Side-chain changes in a minibinder for polyphosphate kinase

The starting design is a 65-residue minibinder that rests two helices against polyphosphate kinase from Rhodobacterales. All structures and binding outcomes here come from computation, not from measurement.

Target sequence: MKRILPLLLTLVMAQPLGAHPHVFIDTGLTLAFGPEGRLQRVKVIWIYDAFYSLLITQDMDLDQDGDGLLNPDEKAQLTGFDMQWVEGFNGDLVITQEGQELALSGPQDVTATFVEGQIVTTHWRDVTQDTAGSGTYEVTPYDASYYTAYEVTLPVEILGADQCRSRIAMPDITADLDALRQELFALDRQAQPEDAGLPNIGAKFADKVVVTCASS

Starting binder sequence: MSLKEILVEYAEKQLKHFGLEKAIIVNGEALAAYLRSQGMTEEEIDELLKEVEDEFIRRYEERRR

Predicted structure:
């Protein structure tokens, strides 16, 4: 796994000039609330784009027939491939409550499957600090460098909080944001956006899941 | 899913981020090194990427109707 991945990384790094992002993930979120009405756990669903899924399965010598099907042993090999997080990585997920960022555990209860040629993984993250307040949560999946683009395309599920509702706030592509896309297109693929004066650029293109809870 | 279908869907993902003209350019450039590593000749690559471009454009125009 780890020694095979350098080939796929080399292929991605060898892409022609310009083009951020490189990986596209359809994202699902399940927000599990506890009996005290506080967010306790978040399930994250990642559906990798079909091209990245092809590169990964080829690198791992999976789906030899190319029919988009993996046997149980192949699915087991796939489980955890995207969960080797370095220390300090936030899992490309930021959750705030009334502007206060919540601390999240590393990934737990990891799963992987392969559906119609696409890798689908899930993991859970615990909220590891007690939230003192009530009010609006904002859940923002994004990669700060915008190497990976996340879109919240799957339904957001809320468990254990009938008083809460969610909505998805997508970024409004204004002329200013379109100009930033043009700057990203012009970057050398190996250049880091932050080194070219575009720090945290992925946050500007991120979908936000806004969760509002009624006072009872 | 066929290789052509995979590449068309990837181009469609890029459309959201780059617009039509640049998505076609990025898709072709991003994929050539991969296809060479699979042993394809430049002529085979050009033919496949033209098929991908044609199908991508066809789907784009269908959605605008």

The binder's first helix runs across target Phe51 and Phe24 and forms salt bridges with target Asp26 and Glu151. Its second helix reaches from target Phe185 to Leu54, Leu55 and Gln58. Each variant is made from, and compared with, the best design so far, called the reference.

Q: In the second helix, binder Lys22 hydrogen-bonds to target Gln182 and lies against Phe185. What follows from changing lysine 22 to asparagine?

A: Predicted affinity is higher, and this variant becomes the reference. Asn22 keeps both interactions, so the contacts alone do not explain the gain.

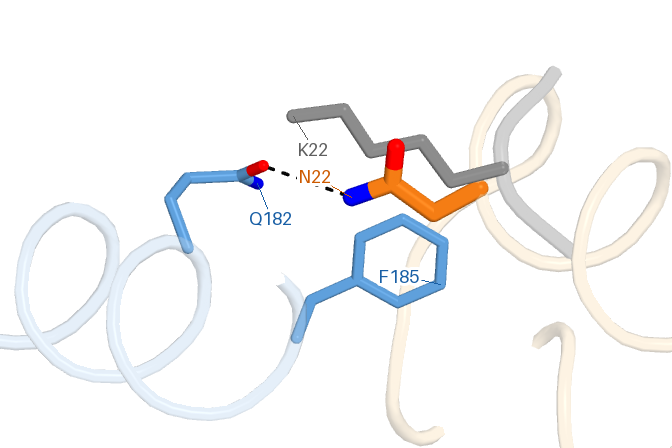
Lysine 22 to asparagine, with the old side chain in gray, the new one in orange, and target Gln182 and Phe185 in blue. Each close-up shows one of several predicted models, with close polar atoms joined by dashes; some don't hold up in repeat predictions, and the text doesn't count them.

Q: Binder Phe18 meets target Ala19, His20, Pro21 and Phe185, while binder Leu31 touches target Phe51. What about phenylalanine 18 to tryptophan with leucine 31 to methionine?

A: Predicted binding is about the same, and the reference stays. Trp18 trades target Pro21 for Leu184 and hydrogen-bonds to the His20 backbone, while Met31 has no lasting contact. Gains and losses may cancel.

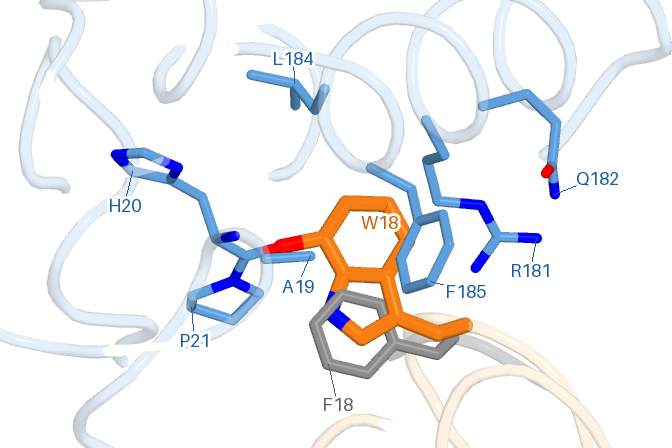
Phenylalanine 18 to tryptophan, near target Ala19, His20, Pro21, Leu184 and Phe185.

Q: Binder Gln14 and His17 both touch target Phe24, and the histidine also meets target Pro21 and hydrogen-bonds to Tyr146. How does glutamine 14 to arginine fare with histidine 17 to phenylalanine?

A: The variant is a poorer predicted binder and is set aside. Both new residues reach target Phe24, but Phe17 touches target Tyr146 without the hydrogen bond, and binder Tyr34 loses its bond to target Gln58. Either change could be responsible.

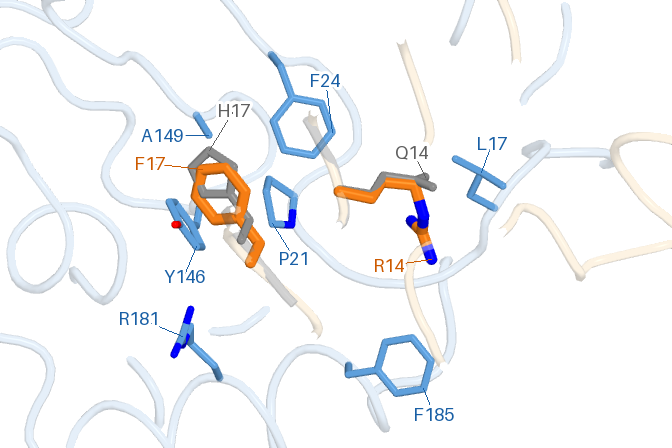
Glutamine 14 to arginine and histidine 17 to phenylalanine, near target Pro21, Phe24, Tyr146 and Ala149.

Q: Binder Ile6 sits against target Ala50, Phe51 and Leu54. Binder Tyr10 contacts target Phe24, Asp49 and Phe51 and hydrogen-bonds to the His22 backbone. What comes of isoleucine 6 to leucine plus tyrosine 10 to arginine?

A: The predicted loss is large, and neither change is kept. Arg10 retains the hydrogen bond and adds a salt bridge to target Asp49, while Leu6 misses target Phe51. A charge pair may be a poor substitute for aromatic packing, though the two effects are not separated.

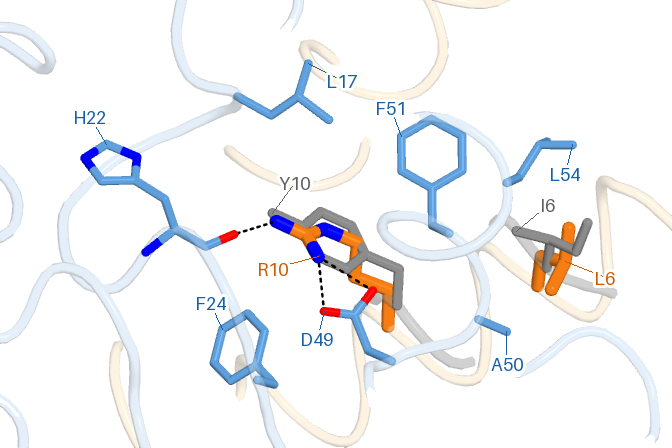
Isoleucine 6 to leucine and tyrosine 10 to arginine, near target His22, Phe24, Asp49 and Phe51.

Q: Binder Glu29 forms a salt bridge with target Arg189, and binder Ala30 touches target Leu17. What do glutamate 29 to glutamine and alanine 30 to serine do together?

A: They are predicted to boost binding, and both enter the reference. The salt bridge disappears, and Ser30 only grazes target Leu17 and Gly18, which leaves the gain unexplained.

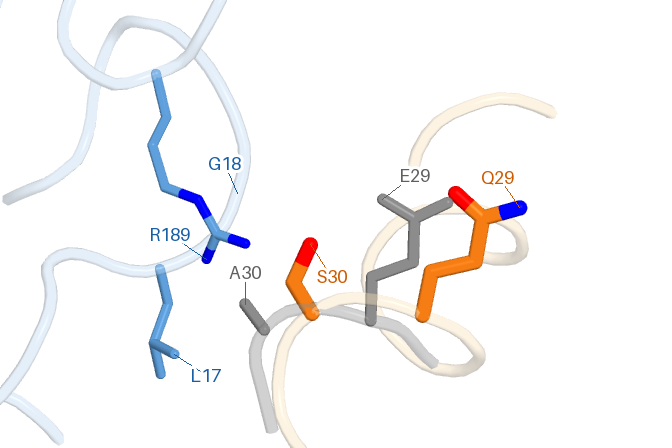
Glutamate 29 to glutamine and alanine 30 to serine, near target Leu17, Gly18 and Arg189.

Q: Early in the first helix, binder Leu3 brushes target Leu54, and binder Ile6 covers target Ala50, Phe51 and Leu54. What happens with leucine 3 to alanine and isoleucine 6 to methionine?

A: Predicted affinity is far lower, so the reference stands. The variant cannot be placed reliably on the target, leaving no contacts to interpret. This end of the helix may need closely fitting hydrophobic side chains.

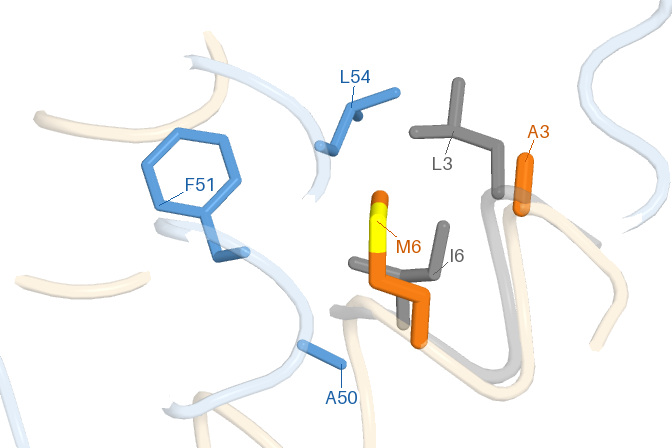
Leucine 3 to alanine and isoleucine 6 to methionine, with target Ala50, Phe51 and Leu54.

Q: Binder Gln14 rests on target Phe24, and binder Leu31 on target Phe51. How about glutamine 14 to aspartate with leucine 31 to valine?

A: The pair is predicted to diminish binding and is dropped. Both contacts persist, but binder Ile6 leaves target Leu54, and binder Met1 leaves target Ala50 and Glu116. One possible cost is stripping water from a charged aspartate beside a nonpolar ring.

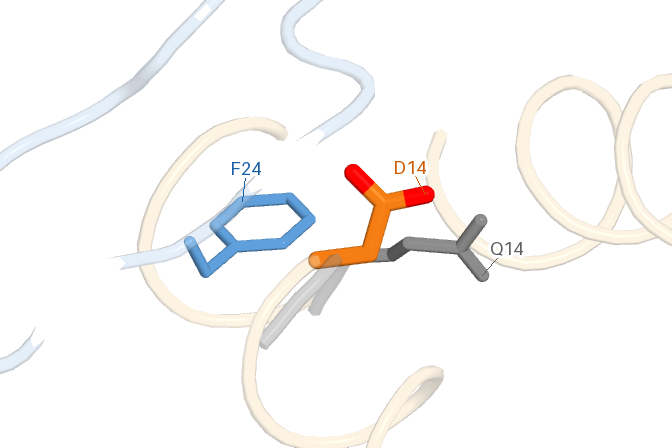
Glutamine 14 to aspartate, beside target Phe24.

Q: With binder Gln14 still against target Phe24, what is the effect of glutamine 14 to alanine alone?

A: It brings a predicted gain and is carried forward. Ala14 still touches target Phe24, but the binder shifts. Its His17 gains backbone hydrogen bonds to target Tyr146 and Arg181, and its Phe18 reaches target His22. A small nonpolar side chain plausibly lets the helix settle more favorably.

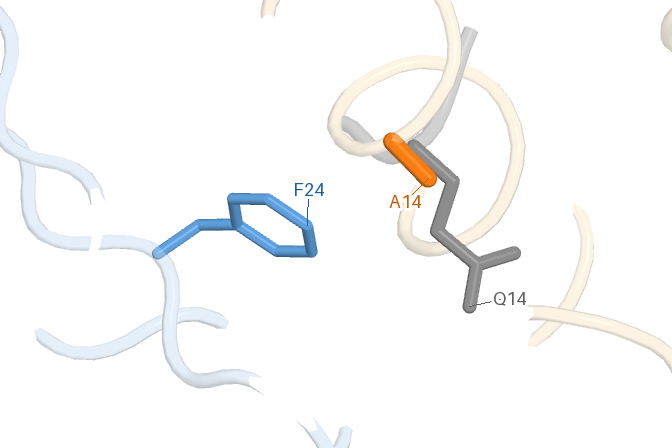
Glutamine 14 to alanine, beside target Phe24.

Q: In this reference, binder Gln29 leans on target Arg189. What if it is changed back, glutamine 29 to glutamate?

A: Predicted affinity is essentially unchanged, and Gln29 stays. The salt bridge returns without evident benefit, perhaps because water competes for the charges. This hints that Ser30 matters more in the earlier pair, although the binder has since shifted.

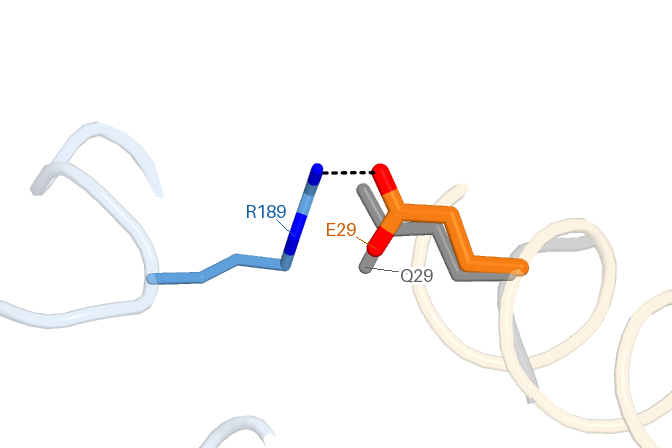
Glutamine 29 to glutamate, beside target Arg189.

Q: Binder Tyr10 spans target Phe24 and Phe51 and bonds to the His22 backbone. Binder Tyr34 lies on target Phe51, Leu54 and Leu55 and bonds to Gln58. What results from tyrosine 10 to isoleucine with tyrosine 34 to asparagine?

A: This is a much poorer predicted binder, and it is not kept. The binder moves, both hydrogen bonds vanish, and Asn34 reaches only target Phe51 and Leu55. The shorter side chains probably cannot both cover the hydrophobic surface and reach its polar edges.

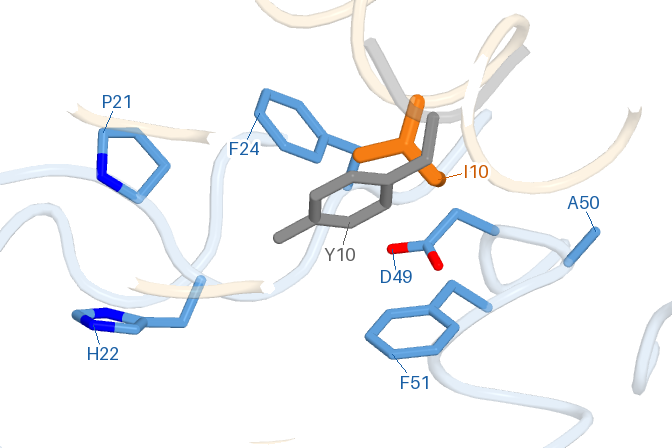
Tyrosine 10 to isoleucine, near target His22, Phe24, Asp49 and Phe51.

Q: Binder His17 nestles against target Phe24 and Ala149, with backbone hydrogen bonds to Tyr146 and Arg181. How does histidine 17 to tyrosine fare?

A: A large predicted loss follows, and histidine stays. Tyr17 keeps the packing and adds target Pro21, but the bond to Tyr146 goes, and binder Phe18 loses its hold on target His22, Tyr146 and Arg181. The larger ring may crowd the site.

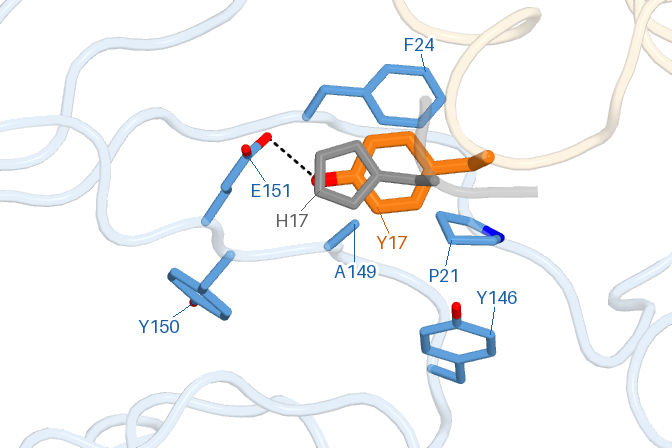
Histidine 17 to tyrosine, near target Pro21, Phe24, Tyr146 and Ala149.

Q: At the same site against target Phe24 and Ala149, what about histidine 17 to phenylalanine?

A: Predicted affinity drops sharply, and the reference holds. Phe17 touches target Phe24, Tyr146 and Ala149 but makes neither backbone bond, and binder Ala14 and Phe18 come away from target Phe24. Histidine's smaller, polar ring seems to fit in a way neither six-membered ring does.

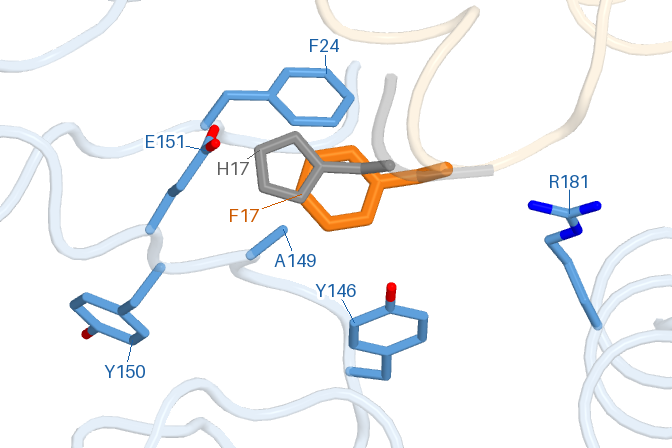
Histidine 17 to phenylalanine, near target Phe24, Tyr146, Ala149 and Arg181.

Q: Binder Tyr10 touches target Phe24, Asp49 and Phe51 and bonds to the His22 backbone. What does tyrosine 10 to phenylalanine do?

A: It is predicted to diminish binding, so tyrosine remains. Phe10 still meets both target rings but loses the hydrogen bond and the Asp49 contact. Since only the hydroxyl is removed, its bond probably contributes.

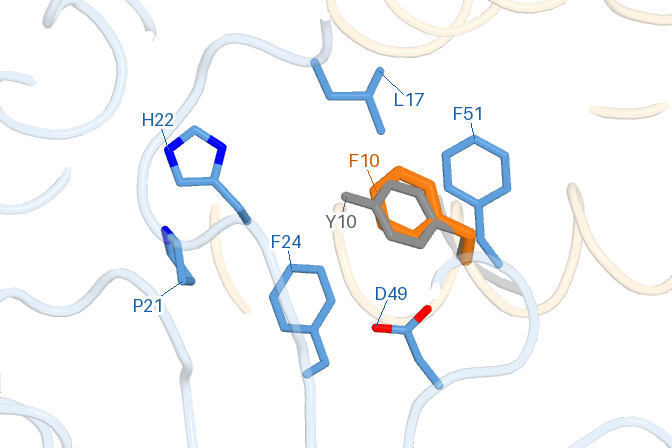
Tyrosine 10 to phenylalanine, near target His22, Phe24, Asp49 and Phe51.

Q: Binder Gln29 contacts target Arg189, and binder Leu31 contacts target Phe51. What follows from glutamine 29 to glutamate with leucine 31 to glutamine?

A: Predicted binding stays about level, and neither change is adopted. Glu29 pairs with target Arg189, while Gln31 only skims target Phe51. The leucine's contact appears to be peripheral.

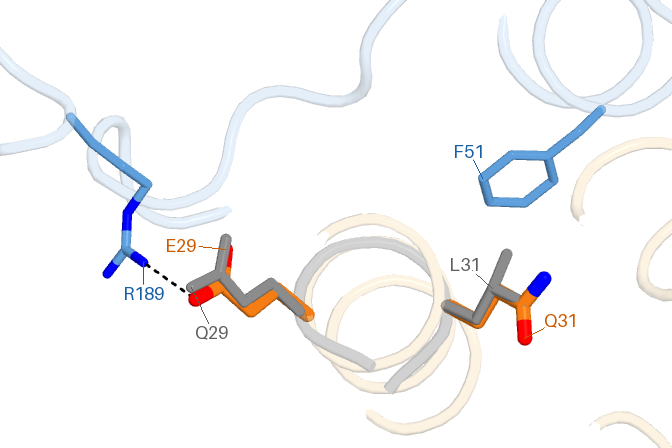
Glutamine 29 to glutamate and leucine 31 to glutamine, near target Phe51 and Arg189.

Q: Binder Lys13 lies along target Phe24 and forms a salt bridge with Asp26. What comes of lysine 13 to valine?

A: Predicted affinity is much lower, and lysine is retained. Val13 touches target Phe24 but cannot pair with Asp26. The missing salt bridge is the likely cause, and valine's poor fit in helices may add to it.

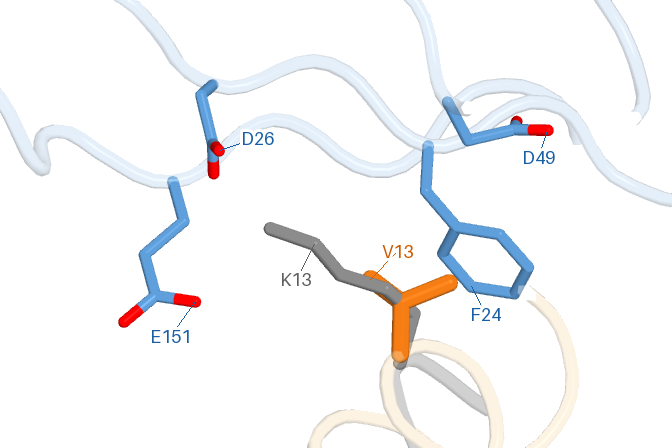
Lysine 13 to valine, near target Phe24, Asp26, Asp49 and Glu151.

The best design overall carries lysine 22 to asparagine, glutamate 29 to glutamine, alanine 30 to serine and glutamine 14 to alanine. It is a far better predicted binder than the start, and its interface is modelled with confidence.

Final binder sequence: MSLKEILVEYAEKALKHFGLENAIIVNGQSLAAYLRSQGMTEEEIDELLKEVEDEFIRRYEERRR

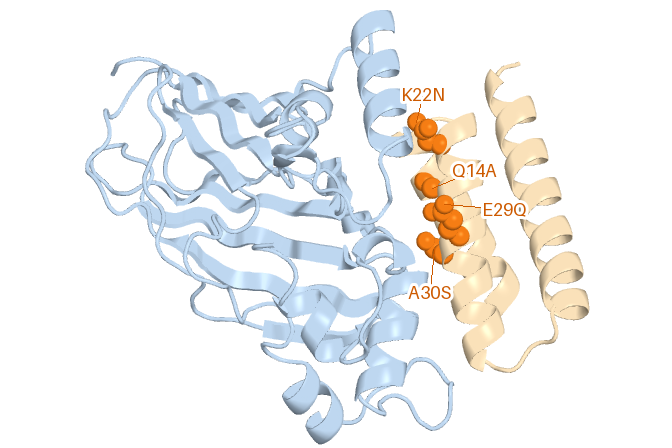
The whole final complex, with the target pale blue, the binder pale orange, and side chains that differ from the start as orange spheres.

Against this target, the predictions favor a first helix that surrounds target Phe24 and makes well-placed polar contacts nearby. On the binder, that means tyrosine at 10 to reach the target His22 backbone, lysine at 13 to pair with target Asp26, a small alanine at 14 and histidine at 17. Binder Ile6 and Tyr34 cover the hydrophobic patch around target Phe51 and look worth keeping, though the evidence comes from paired changes. In the second helix, Asn22 and the Gln29 and Ser30 pair are favored for unclear reasons, while positions 29 and 31 allow some variation.

The predictions disfavor phenylalanine or tyrosine at binder position 17, valine at 13 and loss of the hydroxyl at 10. Charged residues at 14 are also suspect, although each comes with a second change. Adding a salt bridge or an extra contact does not by itself raise predicted affinity, so the fit around target Phe24 and Phe51 deserves attention first.